Side-chain replacements in a nanobody against a DNA alkylation repair protein

The target was a DNA alkylation repair protein from Cyanophyceae, possibly a single domain of it: MVAECLLEEEDELVQKGCGWMLKAASKSYPDDVFKFVLRYQGQLPRSVVRTAIAKLSDSQRQQVLKHKATSC

The starting nanobody, numbered sequentially along its chain like the target, was: EVQLVESGGGLVQAGGSLRLSCAASGRPFFLLEVGWFRQAPGKERTFVARINPIGGSTYYADSVKGRFTISRDNAKNTVYLQMNSLKPEDTAIYYCAADLYDLSGGEYDYWGQGTQVTVSS

All structures and outcomes here are model-based predictions, and none was tested in an experiment.

With S57P+Y101F in place, predicted binding rose. In CDR2, Ser57 had only grazed the target's Leu6, whereas proline lay against the loop formed by Glu4, Cys5 and Leu6, perhaps helped by its rigid, nonpolar ring. In CDR3, phenylalanine gave up Tyr101's hydrogen bond to the target's Asp32 but stayed against Asp32, Lys35 and Phe36, trading Tyr40 for Arg39. The binder's Ile54 lost touch with the target's Leu7 and Leu22. Neither replacement could be credited alone, and both went forward in the new incumbent, the best design so far.

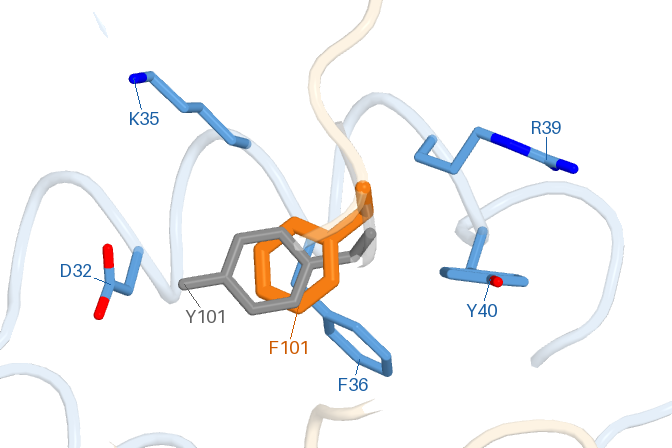
Y101F beside the target's Asp32, Lys35, Phe36, Arg39 and Tyr40, with the old side chain gray, the new one orange and target residues blue. Here and below, any dashes link polar atoms that lie close in one sampled model; the text counts only contacts that most of the models share.

A change was made in CDR1: P28K. The predicted outcome for binding was a steep decline. Pro28 had rested against the target's Tyr29, and with lysine the model could not place the binder reliably. A flexible, charged chain was probably a poor substitute for a ring that both stiffened the loop and met an aromatic surface. The incumbent stayed.

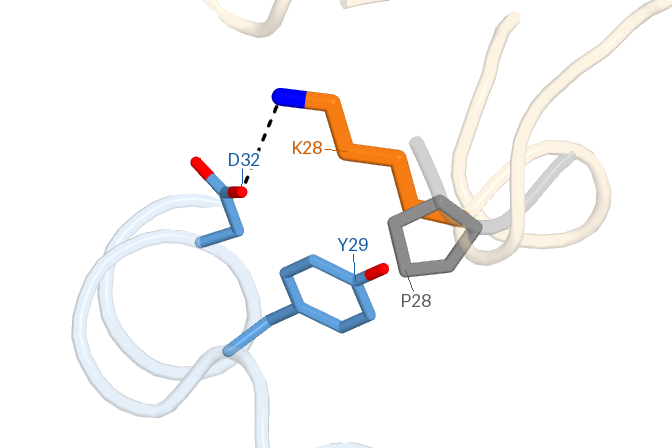
P28K with the target's Tyr29 and Asp32.

As a result of P53F+I54W, much of the predicted affinity was lost. In CDR2, Pro53 had touched the target's Phe36 and Tyr40, and Ile54 its Cys18 and Phe36. The variant had no dependable docking arrangement and was dropped. Two large aromatics may have overfilled this hydrophobic patch, though either could have been responsible.

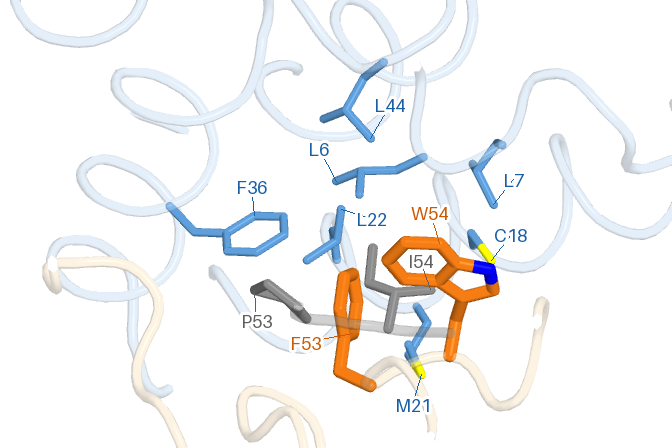
P53F+I54W among the target's Leu6, Leu7, Cys18, Met21, Leu22, Phe36 and Leu44.

With P53D in place, predicted binding fell sharply. Here position 53 changed alone, and again no reliable complex emerged. Aspartate would put a negative charge against the target's Phe36 and Tyr40, where shedding water is costly, and would remove proline's restraint on the backbone. Pro53 was retained.

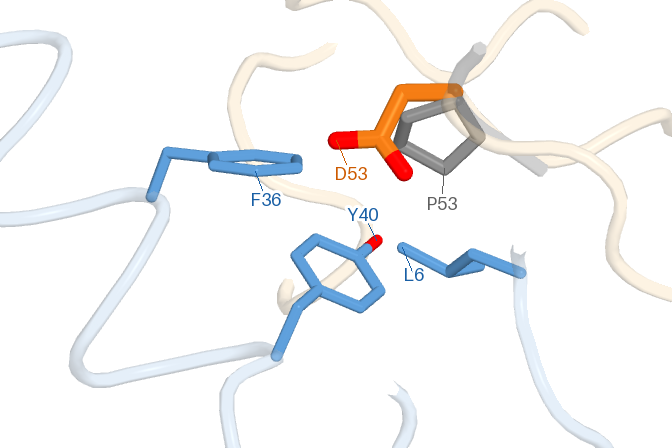
P53D laid onto the earlier design's pose, near the target's Leu6, Phe36 and Tyr40.

The next replacement was N52L, in CDR2. The predicted outcome was an improvement in binding. Asn52 had already leaned on the target's Leu6, and leucine did the same. The gain plausibly came from giving a hydrophobic neighbor a hydrophobic partner in place of a similarly sized polar amide. This variant became the incumbent.

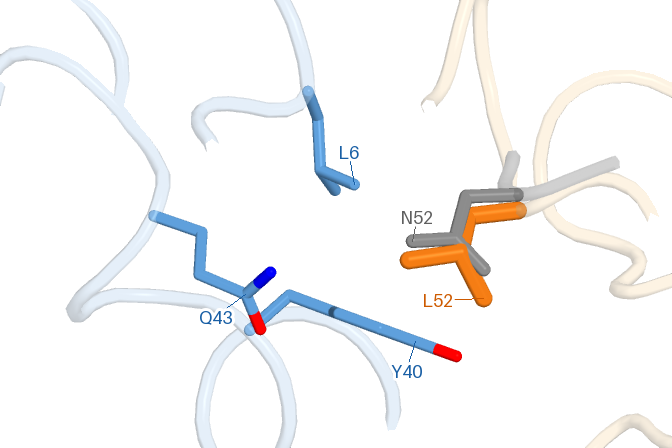
N52L with the target's Leu6, Tyr40 and Gln43.

As a result of P53N+G55F, predicted affinity dropped a long way. Gly55 in CDR2 had merely brushed the target's Leu6, while phenylalanine reached Leu6, Leu7, Cys18, Phe36 and Leu44. But Asn53 kept none of proline's contacts with Leu6, Phe36 and Tyr40. The binder's Ile54 also left the target's Cys18, and Pro57 left Glu4. The new aromatic contacts apparently could not offset these losses, and the pair was rejected.

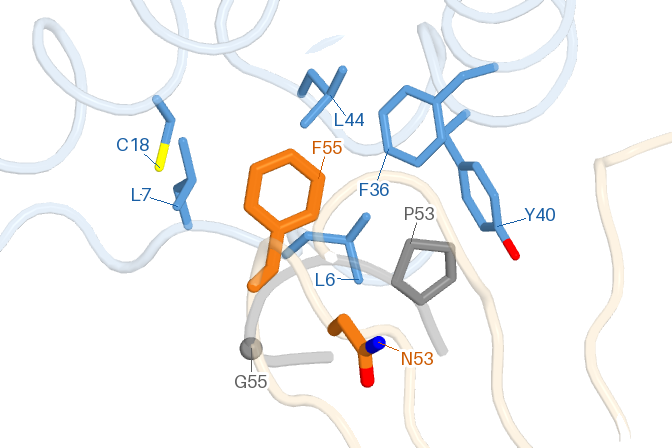
P53N+G55F among the target's Leu6, Leu7, Cys18, Phe36, Tyr40 and Leu44.

With V34M in place, predicted binding rose. Neither valine nor methionine at this CDR1 position made lasting contact with the target, so the interface did not explain the gain. A change in the nanobody's internal packing was one possibility. Met34 was carried forward.

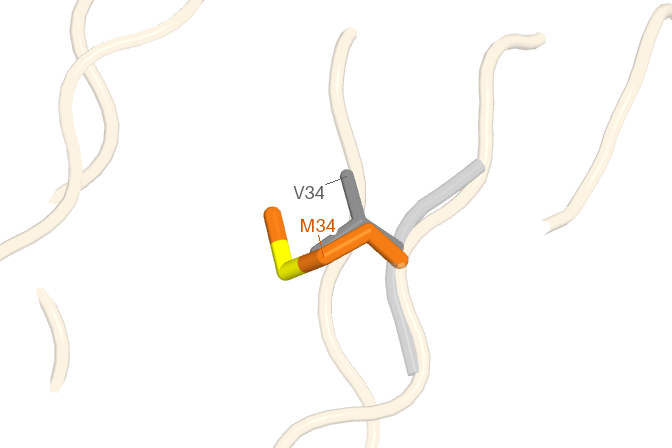
V34M, with no target residue close enough to be drawn.

Two replacements were then made together: E33L+Y59L. The predicted outcome for binding was an improvement. In CDR1, Glu33 had hydrogen-bonded to the target's Tyr40, which leucine only skimmed. In CDR2, Tyr59 had been in marginal contact with the target's Glu4, and Leu59 made no consistent contact. Elsewhere, the binder's Leu31 lost the target's Val33, but its Arg50 gained a salt bridge to Glu4. Removing a nearby negative charge or a bulky ring may have freed that arginine to pair. Both replacements joined the incumbent, their separate contributions unknown.

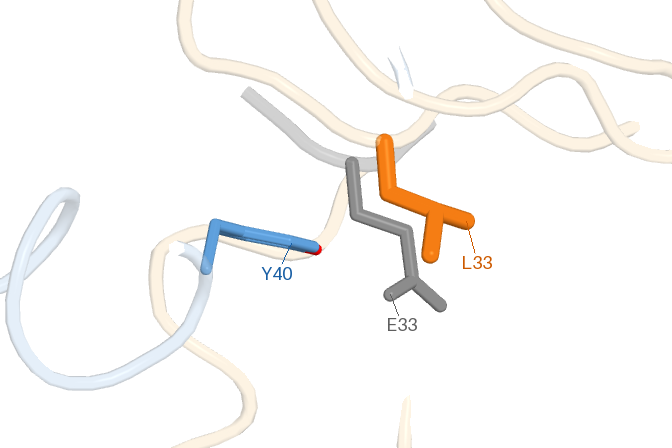
E33L beside the target's Tyr40.

As a result of R27H, predicted affinity was greatly reduced. Arg27 in CDR1 had formed a salt bridge with the target's Asp32. Histidine, shorter and mostly uncharged, touched Asp32 and hydrogen-bonded to it without preserving the charge pair. The binder's Leu31 also lost Asp32, and Asp102 in CDR3 lost both its packing and its salt bridge with the target's Arg39. Arginine was kept.

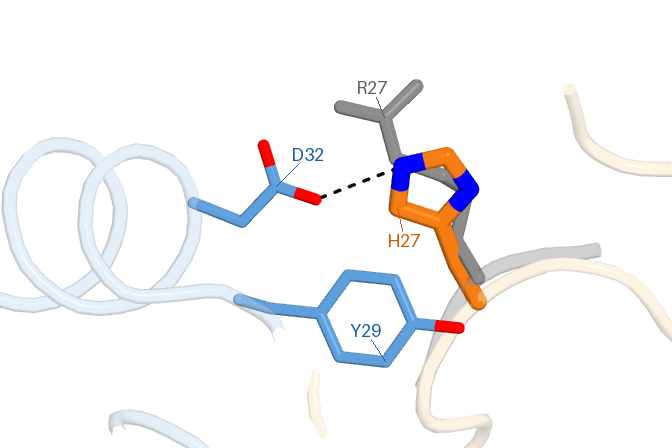
R27H with the target's Tyr29 and Asp32.

With G26D+R27P in place, predicted binding fell steeply. Like the glycine before it, Asp26 in CDR1 made only glancing contact with the target's Tyr29. Pro27 no longer engaged the target, and the binder's Asp102 stopped resting against Arg39. Losing the salt bridge to the target's Asp32 was a likely cause, although the added negative charge or a distorted loop could have contributed. The incumbent stood.

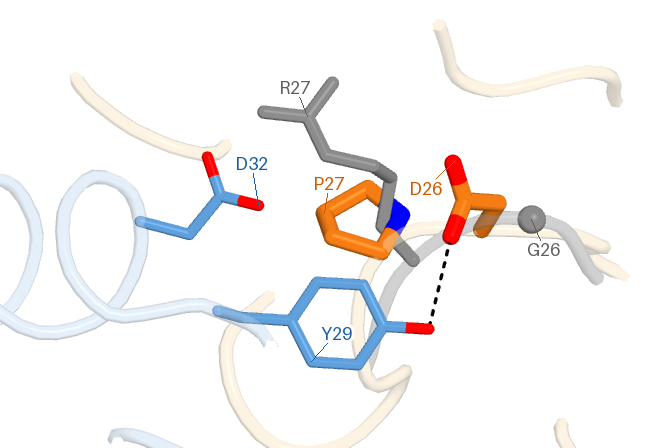
G26D+R27P near the target's Tyr29 and Asp32.

Another pair of changes was made in CDR2: G55P+T58I. The predicted outcome for binding was a large decline. Pro55 pressed on the target's Leu6 more than glycine had, while Ile58 lost threonine's faint contact with Glu4. The whole binder shifted. Its Gly26 backbone gained a hydrogen bond to the target's Tyr29 and its Ile54 reached Tyr40 and Gln43, but Arg50 lost its salt bridge to Glu4, and Leu52 and Pro53 came off Leu6. The loop may need glycine's backbone freedom at 55, though that position was never changed alone. Neither replacement was kept.

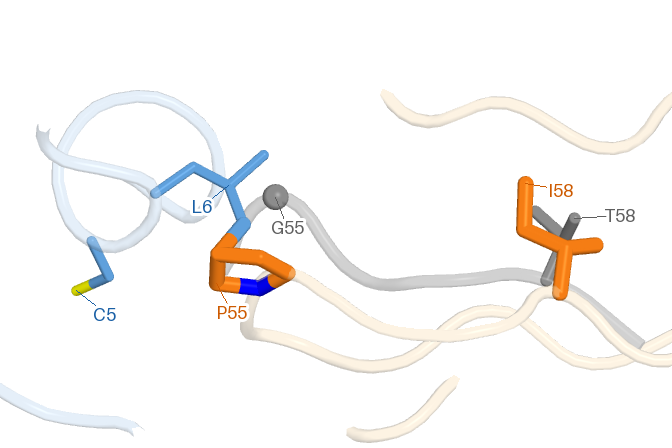
G55P+T58I near the target's Cys5 and Leu6, with the old binder laid onto the new pose.

As a result of I54G, predicted affinity fell heavily. Glycine removed the side chain that had sat against the target's Cys18 and Phe36, and the model found no convincing placement for the binder. Together with the earlier tryptophan-containing variant, this suggested a site suited to a medium-sized hydrophobic residue. Ile54 stayed.

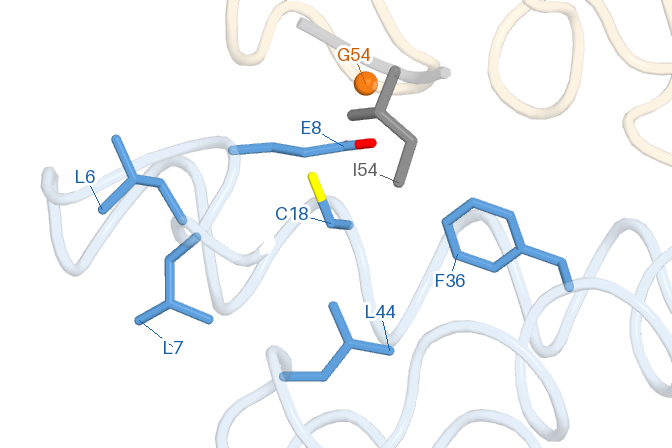
I54G among the target's Leu6, Leu7, Glu8, Cys18, Phe36 and Leu44.

With R27K in place, predicted binding fell, though less than with histidine. Lysine kept a salt bridge to the target's Asp32 and lay against it, yet the binder's Asp102 again lost its packing with Arg39. Positive charge thus seemed to be only part of the requirement, with arginine's reach and broad guanidinium group perhaps supplying the rest. The incumbent was unchanged.

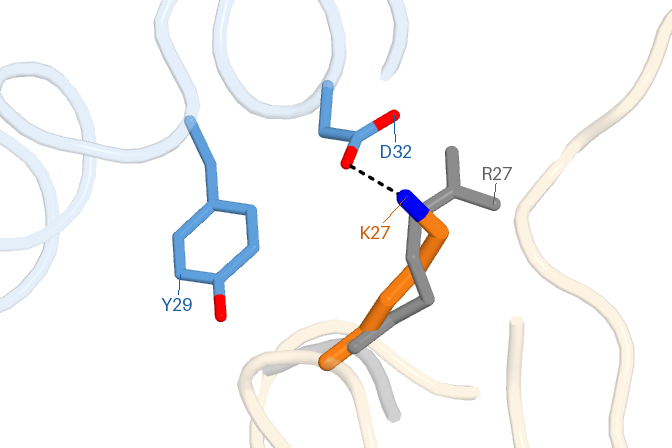
R27K with the target's Tyr29 and Asp32.

The binder next received P57S+L100A. The predicted outcome for binding was a severe decline. Restoring serine at 57 erased proline's contacts with the target's Glu4, Cys5, Leu6 and Glu8. In CDR3, Leu100 had just brushed the target's Asp32, and alanine just brushed Lys35. The binder's Arg27 and Pro28 settled against Asp32, but Arg27 also came near the like-charged Lys35. Phe30 lost the target's Leu22, and Pro53 lost Leu6 and Tyr40. This fitted a useful role for Pro57 without separating it from the effect of Ala100. The variant was set aside.

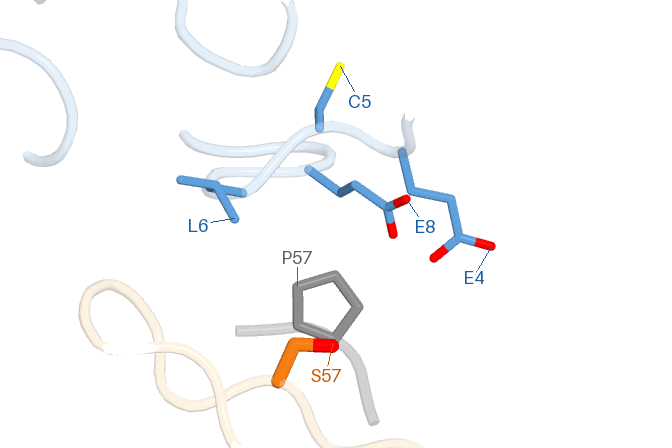
P57S beside the target's Glu4, Cys5, Leu6 and Glu8.

As a result of P28D, a great deal of predicted affinity was lost. As with lysine, the proline that had met the target's Tyr29 was gone and no trustworthy complex was found. Repulsion from the target's Asp32 might have added to the cost, but since opposite charges fared alike, losing the ring was the simpler explanation. Pro28 remained.

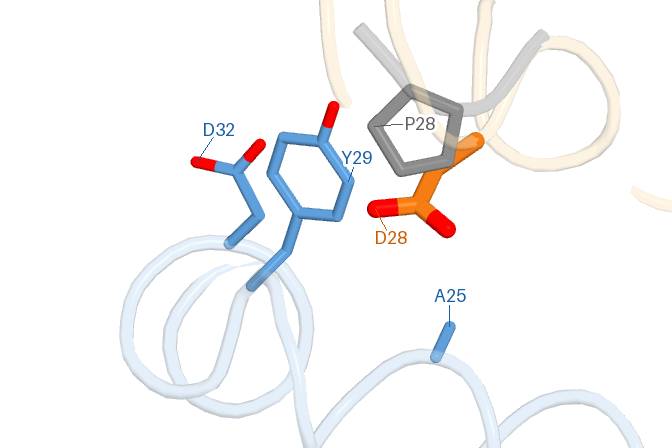
P28D laid onto the earlier design's pose, near the target's Ala25, Tyr29 and Asp32.

With F30W+F101I in place, predicted binding fell sharply. Phe30 in CDR1 had nestled against the target's Met21, Leu22 and Ala25, and Phe101 in CDR3 against Asp32, Lys35 and Phe36. The variant could not be docked with confidence and was discarded. Tryptophan may have been too bulky for the first site, or isoleucine may have lacked the flat face suited to the second.

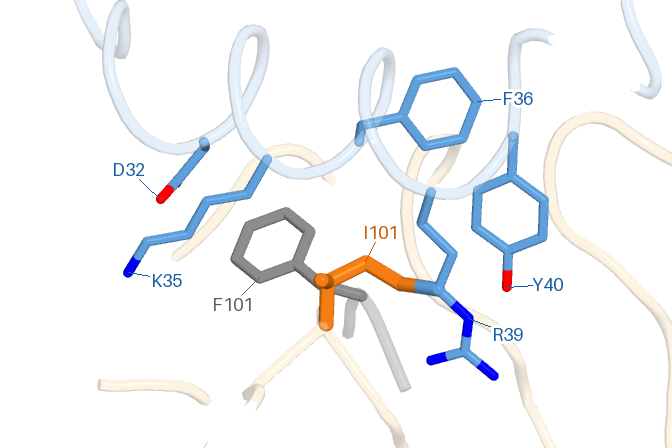
F101I beside the target's Asp32, Lys35, Phe36, Arg39 and Tyr40.

The best design overall carried E33L+V34M+N52L+S57P+Y59L+Y101F. It had a confidently modelled interface and far better predicted binding than the start. Its sequence was: EVQLVESGGGLVQAGGSLRLSCAASGRPFFLLLMGWFRQAPGKERTFVARILPIGGPTLYADSVKGRFTISRDNAKNTVYLQMNSLKPEDTAIYYCAADLFDLSGGEYDYWGQGTQVTVSS

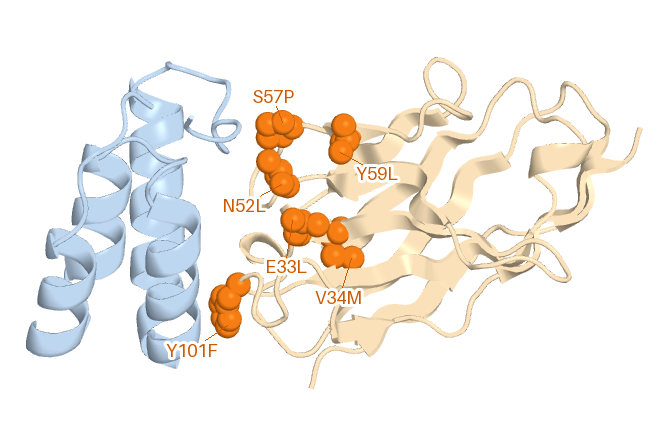
The whole final complex, with the target pale blue, the binder pale orange and side chains that differ from the start as orange spheres.

Against this target, the predictions favored a closely fitted hydrophobic center. The target's Phe36 was surrounded by the binder's Leu31, Pro53, Ile54 and Phe101, while Phe30 covered Met21, Leu22 and Ala25. Compact nonpolar side chains suited CDR2, with Leu52, Pro53 and Pro57 meeting the target's Leu6 and Ile54 reaching Cys18. Proline was also preferred at 28, against the target's Tyr29. Salt bridges completed the interface, joining the binder's Arg27 to Asp32, Arg50 to Glu4 and Asp102 to Arg39, and at 27 arginine outdid even lysine.

The predictions argued against putting charge at binder positions 28 or 53, removing the side chain at 54, or giving up the positive charge at 27. On the weaker evidence of paired replacements, they also disfavored larger aromatics at 30, 53 and 54, a nonaromatic residue at 101, a return to serine at 57, and replacing Gly55. Hydrogen bonds from positions 33 and 101 appeared dispensable, while new contacts brought no predicted benefit when they came at the expense of the established hydrophobic fit.